# Minibinder design against MutT

The target is the DNA mismatch repair protein MutT from Actinomycetes.

Target sequence, possibly one domain of the protein: MQAAGCVLWRRSPVDGGLEVCLVHRPKYDDWSHPKGKLKHGEEPTAGALREVAEETGYRAVLGPELSSVSYYAGGRPKRVRYWAAEAGPGGFAPNDEVDRILWLPPVAARARLTQVRDRDLVDELTAD

Starting binder sequence: MTSEEREVLELFRLIYRAYPGASPEELVAIMAQIFRESNDPELYELFLELADDDEFLEEVLREA

Predicted structure:
């Protein structure tokens, strides 16, 4: 199973500080980075941007690839490739996968993320 | 305290720690933007009530 997603970031419209977008999935009651399964034949970078737009309503500009994340979901192994991505224009509306988002500074985003493996990605974004 | 109030409290503490030196007005503005973009109007209204409550603000600072 191949999936792609983004550590989606922006400069706060309030104070210009770094913020990371987290998504809440009611099916799992979790907070995570926007991500999803690749379509047949889809390039991972295209899939990452498509999932960001579908789940958060934001277009984004891809930056560097970050570490991939591997885990089990529903008893199946999954691997998600991640990129840093700077948010462009957009706005959130609830959808079939995601009912809420939060734009949080890195320390708060790290604390809110449900899975430890997702927290490490925030650290990679903020590394020197 | 209700589960919604706890969510507001925990998030407020995270933001307070993330922005040391921000004025109360700046923190409220940051939190308001977070809730407006989260698409949860009931939680947003609760936040506004709690942000005006001195006892709630003391609780934020107790473990910030």
């Amino acid at each position: 199973m191949q999936a792609a997603g983004c550590v989606l970031w922006r400069r706060s419209p309030v104070d210009g500080g770094l913020e990371v977008c987290l998504v809440h999935r009611p099916k799992y009651d979790d907070w995570s980075h926007p991500k999803g399964k690749l379509k047949h034949g889809e390039e991972p970078t295209a899939g990452a941007l498509r999932e960001v737009a579908e789940e958060t309503g934001y277009r984004a500009v891809l930056g560097p690839e970050l570490s991939s994340v591997s885990y089990y979901a529903g008893g199946r192994p999954k691997r998600v490739r991640y990129w840093a991505a700077e948010a462009g224009p957009g706005g959130f509306a609830p959808n079939d996968e995601v009912d809420r988002i939060l734009w949080l500074p890195p320390v708060a985003a790290r604390a809110r993320l449900t899975q430890v493996r997702d927290r490490d990605l925030v650290d990679e974004l903020t590394a020197d | 305290m209700t589960s919604e109030e706890r969510e507001v409290l925990e998030l407020f503490r995270l933001i307070y720690r993330a922005y040391p030196g921000a004025s109360p007005e700046e923190l409220v503005a940051i939190m308001a933007q977070i809730f407006r973009e989260s698409n949860d109007p009931e939680l947003y209204e609760l936040f506004l009530e709690l942000a005006d409550d001195d006892e709630f603000l003391e609780e934020v600072l107790r473990e910030a």

No experiment stands behind these structures and outcomes; all are computed predictions.

Trial 1. Under E10Y/A18R/E37S/N39V in the binder, predicted affinity for the target goes down. The changes remove acids from helices 1 and 2, add an arginine to helix 1 and make a loop position hydrophobic. Neither the start nor the variant has a reliable placement on the target, so contacts cannot explain the drop. The start remains the running best.

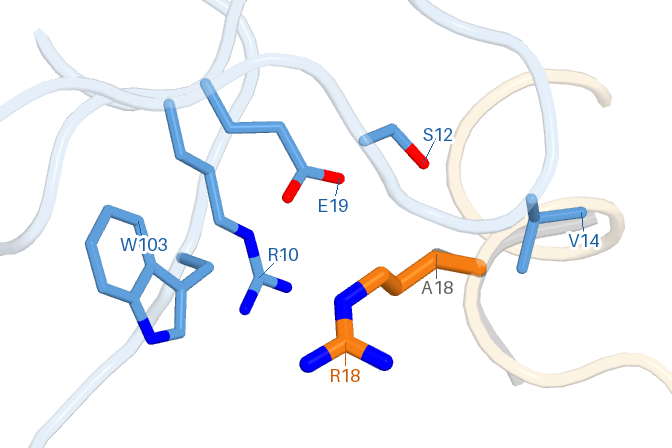
Binder change A18R near target R10, S12, V14, E19 and W103, with the old binder overlaid on the new pose, the old side chain gray, the new one orange and target residues blue. The close-ups each come from a single predicted structure, whose polar contacts are dashed; the discussion ignores those that don't recur across predictions.

Trial 2. When L11H/L14I is introduced, the modelled complex is weaker. Helix 1 trades one leucine for a more polar histidine and another for a β-branched isoleucine. Both generally favor a helix less than leucine does, but the binding mode remains unresolved and the cause uncertain.

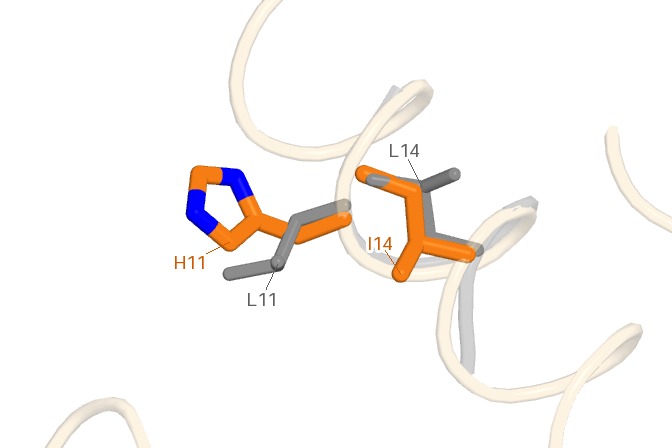
Binder changes L11H/L14I, with the old binder overlaid on the new pose and no target residue close enough to draw.

Trial 3. The predicted affinity of the L11R/S38G variant, set against the running best, comes out behind. Helix 1 gains a charge and helix 2 a flexible glycine, again without a dependable pose. Together with L11H, this may mean that position 11 prefers a hydrophobic side chain, though neither change is tested alone.

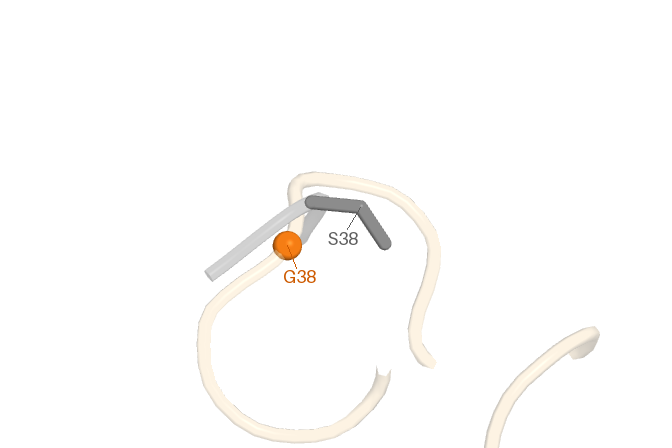
Binder change S38G, with the old binder overlaid on the new pose and no target residue in drawing range.

Trial 4. Under A18V, computed affinity goes down. This helix 1 position becomes bulkier and β-branched, which could hinder either helix formation or a close fit. The placement is too uncertain to tell which.

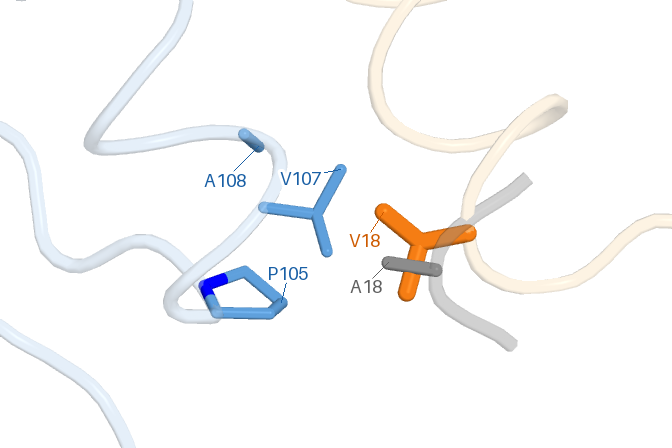
Binder change A18V beside target P105, V107 and A108.

Trial 5. When I30V/E37M is introduced, the predicted complex is weaker. In helix 2, one hydrophobic side chain shrinks and another replaces an acid. There are no trustworthy contacts, before or after, to account for the result.

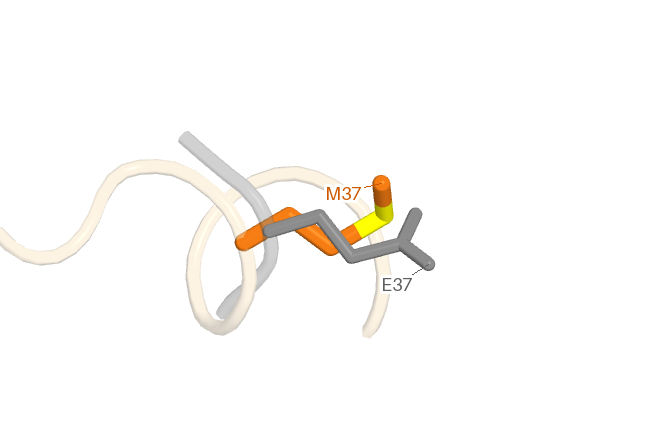
Binder change E37M, with the old binder overlaid on the new pose and no target residue near enough to show.

Trial 6. The expected affinity of the L43Q variant comes out about even with the running best. A polar amide in place of this helix 3 leucine leaves the binding mode unsettled, and the change is not kept.

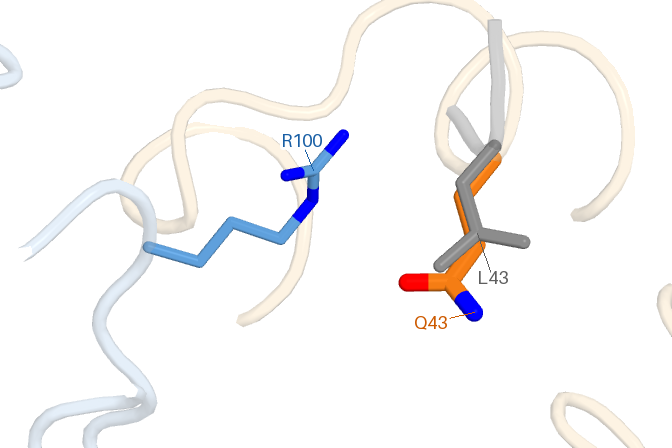
Binder change L43Q near target R100.

Trial 7. Under L14F/Q33M/D40Q/L43A, predicted affinity falls. The changes touch all three helices and a loop, adding an aromatic ring and removing a negative charge. With no credible pose, the loss cannot be traced to any one of them.

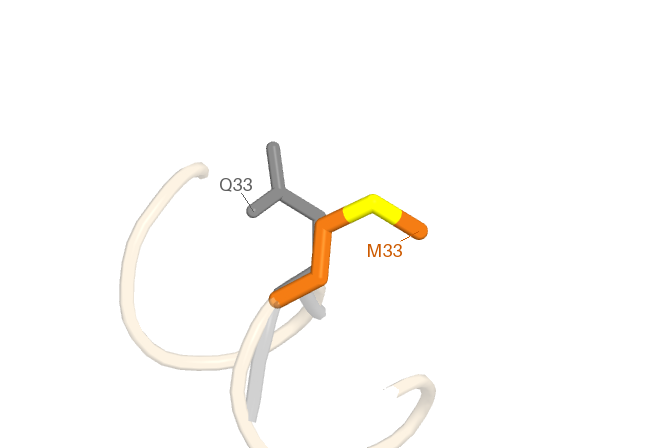
Binder change Q33M, with the old binder overlaid on the new pose and no target residue close enough to appear.

Trial 8. When Y19R/I30L is introduced, the modelled complex is tighter, and the binder takes up a well-defined position for the first time. Its loop residue R19 forms a salt bridge with target D15 and rests against target P105, while L30 in helix 2 meets target V14. Pairing with an exposed acid beside a hydrophobic contact plausibly anchors the binder on this target loop, although the separate contributions are unknown. Both changes are carried forward.

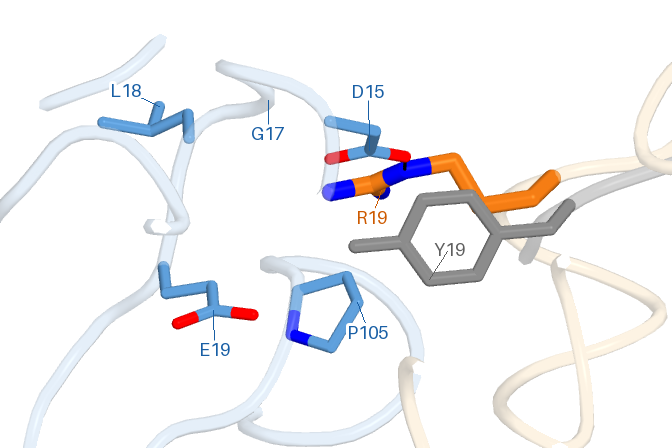
Binder change Y19R with target D15, G17, L18, E19 and P105.

Trial 9. The predicted affinity of the Q33E variant, set against the new running best, comes out behind. Q33 in helix 2 lies against target P13 and V14, whereas the variant has no clear placement. Glutamate is nearly the same size, so its charge is the likely problem, next to nonpolar residues on a target loop that also carries D15.

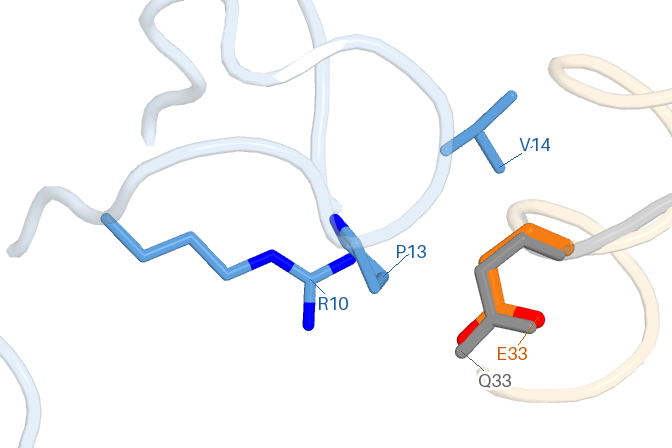
Binder change Q33E with target R10, P13 and V14.

Trial 10. Under L11I/F12M/I15V/L30R, computed affinity goes up. In helix 2, position 30 exchanges its contact with target V14 for packing and salt bridges with target D15 and E19. In helix 1, position 11 moves from target L104 to R112, position 15 stays on target P105, and position 12 has no lasting target contact either way. Binder R19 loses its contact with target P105. Matching the acidic patch with another arginine is a plausible source of the gain, but R30 is not tested alone. All four changes enter the running best.

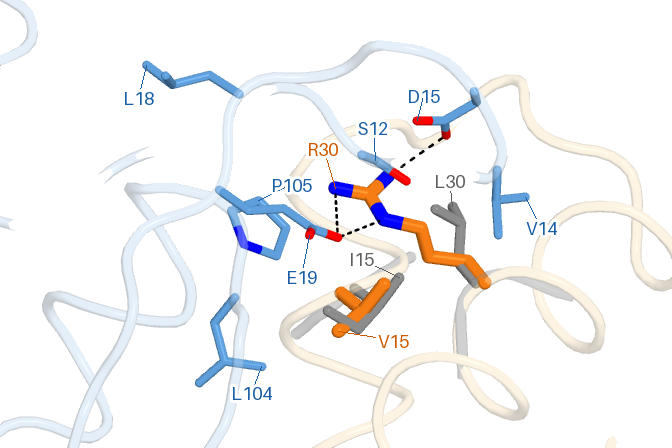
Binder changes I15V/L30R with target S12, V14, D15, L18, E19, L104 and P105.

Trial 11. When E37Q is introduced, the predicted complex is far weaker. E37 in helix 2 forms a salt bridge with target R10 and lies against target W103; with Q37, the pose becomes unreliable. Glutamine keeps the shape but lacks the charge, which suggests that the salt bridge is central to this interface.

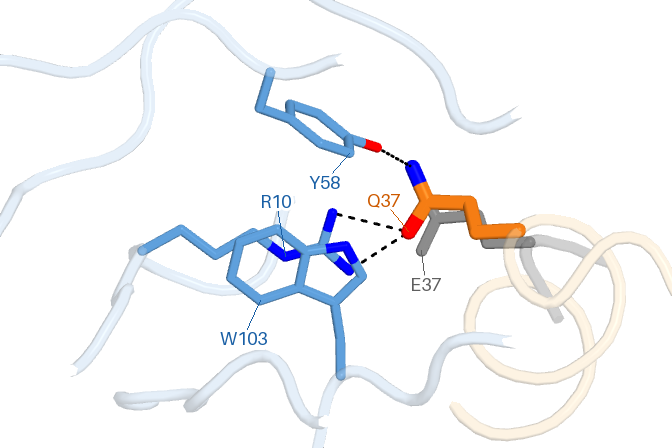
Binder change E37Q with target R10, Y58 and W103.

Trial 12. The modelled affinity of the A29R/Q33N variant comes out far behind the running best. In helix 2, A29 only grazes target V14 and Q33 sits against target P13 and V14, but the variant cannot be placed with confidence. Arginine may crowd this loop, or the shorter asparagine may fail to reach it.

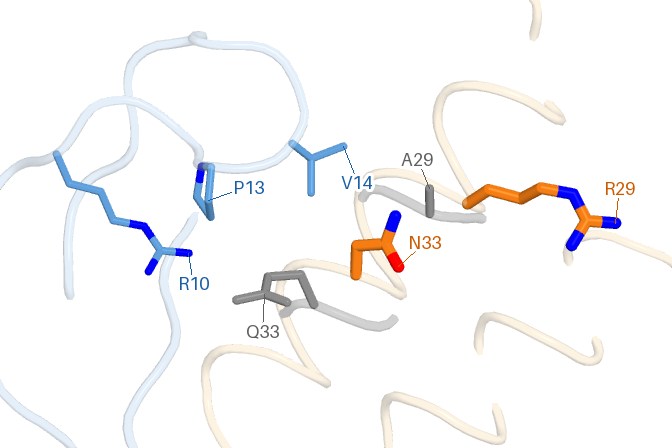
Binder changes A29R/Q33N with target R10, P13 and V14.

Trial 13. Under E10F/A29K/R30E/E37H, predicted affinity drops sharply and the defined pose is lost. Beforehand, binder E10 has no stable target contact and A29 only a marginal one, while R30 pairs with target D15 and E19, and E37 with target R10. The likeliest causes are an acid now facing acids at position 30 and the missing negative charge at position 37.

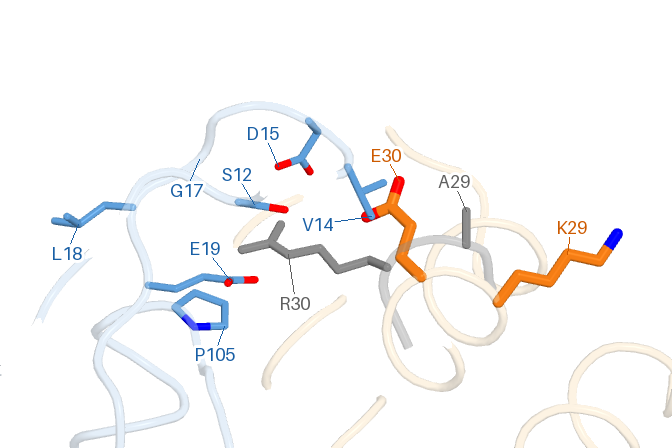
Binder changes A29K/R30E, overlaid on the earlier pose, near target V14, D15, E19 and P105.

Trial 14. When A18F/R19L/R30E/E37Q is introduced, the computed complex is much weaker and has no settled geometry. The binder loses the arginines that pair with target D15 and E19 and the acid that pairs with target R10. A large ring also replaces the small A18 against target P105. Since E37Q alone causes a large loss, the cost of the other changes is unclear.

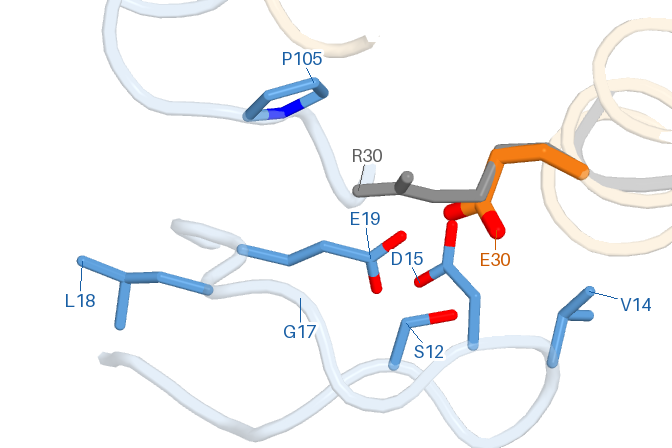
Binder change R30E, overlaid on the earlier pose, near target S12, V14, D15 and E19.

Trial 15. The predicted affinity of the E7L/E10R/V15L/D40E variant comes out far behind, and its placement is uncertain. In the running best, E7 in helix 1 forms salt bridges with target R100 and R112, loop residue D40 pairs with target R100, and V15 touches target P105. Removing the acid at position 7 and adding a positive charge at position 10 probably suits those arginines poorly. The longer side chains at 15 and 40 could also contribute.

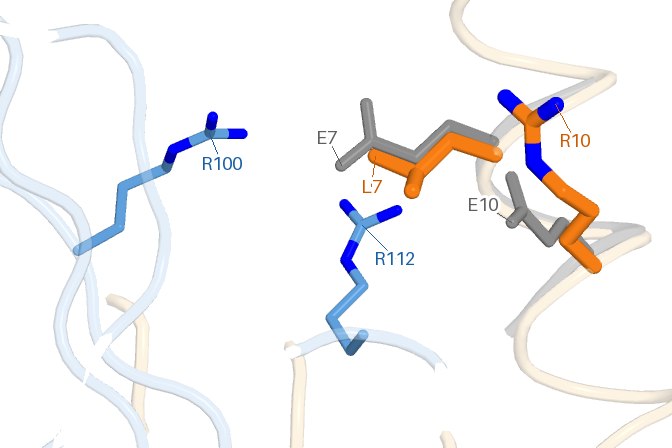
Binder changes E7L/E10R, overlaid on the earlier pose, with target R100 and R112.

Trial 16. Under N39G, predicted affinity goes up greatly. In the binder loop after helix 2, N39 lies against target F92 and P94 and hydrogen-bonds to the backbone of target D99; G39 merely brushes these residues. Elsewhere, binder I11 gains packing with target L102, and I34 with target W103. Binder R30 loses its packing against target D15 but keeps the charge pairing, and D40 loses its salt bridge to target R100. The local contacts do not explain the gain, but a small, flexible glycine may let the helices settle onto the target's hydrophobic strand. The change is carried forward.

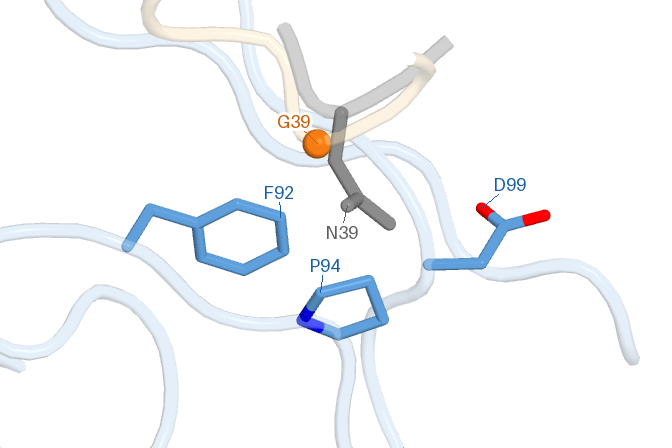
Binder change N39G with target F92, P94 and D99.

Trial 17. When L14E/A29R is introduced, the modelled complex is far weaker and no longer has a dependable pose. L14 in helix 1 covers target A108 and A111, a nonpolar helix surface where burying a carboxylate is probably costly. A29R replaces a glancing contact with target V14 and also appears in the large loss of trial 12, so either change may be responsible.

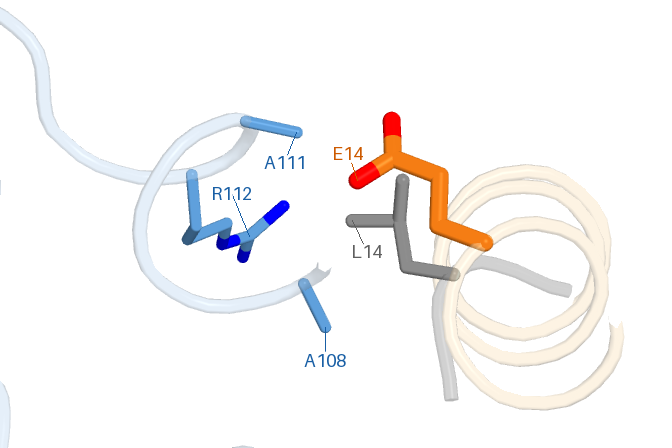
Binder change L14E, overlaid on the earlier pose, with target A108, A111 and R112.

The overall best is the trial 16 design, which carries L11I/F12M/I15V/Y19R/I30R/N39G. It has a confidently modelled interface and is predicted to bind far better than the start.

Final binder sequence: MTSEEREVLEIMRLVYRARPGASPEELVARMAQIFRESGDPELYELFLELADDDEFLEEVLREA

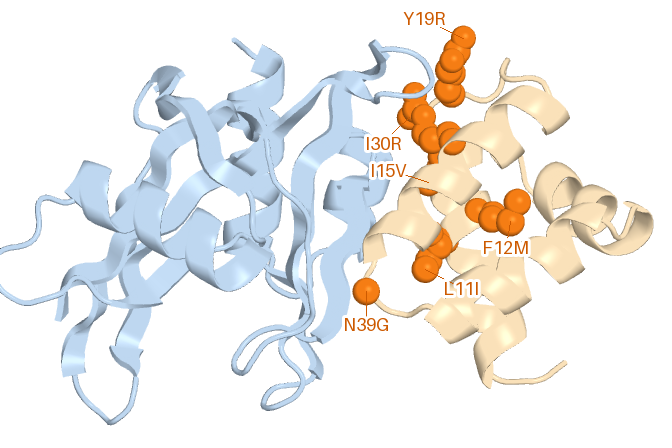
The whole final complex, with the target pale blue, the binder pale orange and side chains that differ from the start as orange spheres.

Against this target, the predictions favor matched charges around a hydrophobic center. The clearest requirement is an acid at binder position 37, facing target R10 beside W103. Trials with grouped changes also support arginines at binder positions 19 and 30 for the target's D15 and E19 patch, and an acid at position 7 for target R100 and R112.

For packing, the predictions favor aliphatic side chains on the binder: I11 against target L102 and R112, L14 against target A108 and A111, the small V15 and A18 against target P105, and I34 against target W103. A neutral glutamine at 33 suits target P13 and V14. Glycine is strongly preferred to asparagine at 39, between binder S38, whose backbone hydrogen-bonds to that of target I101, and binder D40, which rests on target R100.

The predictions disfavor neutralizing binder position 37 or placing an acid at 33. Less certainly, because these changes never occur alone, they also disfavor acids at 14 and 30, long basic side chains at 29 and loss of the acid at 7.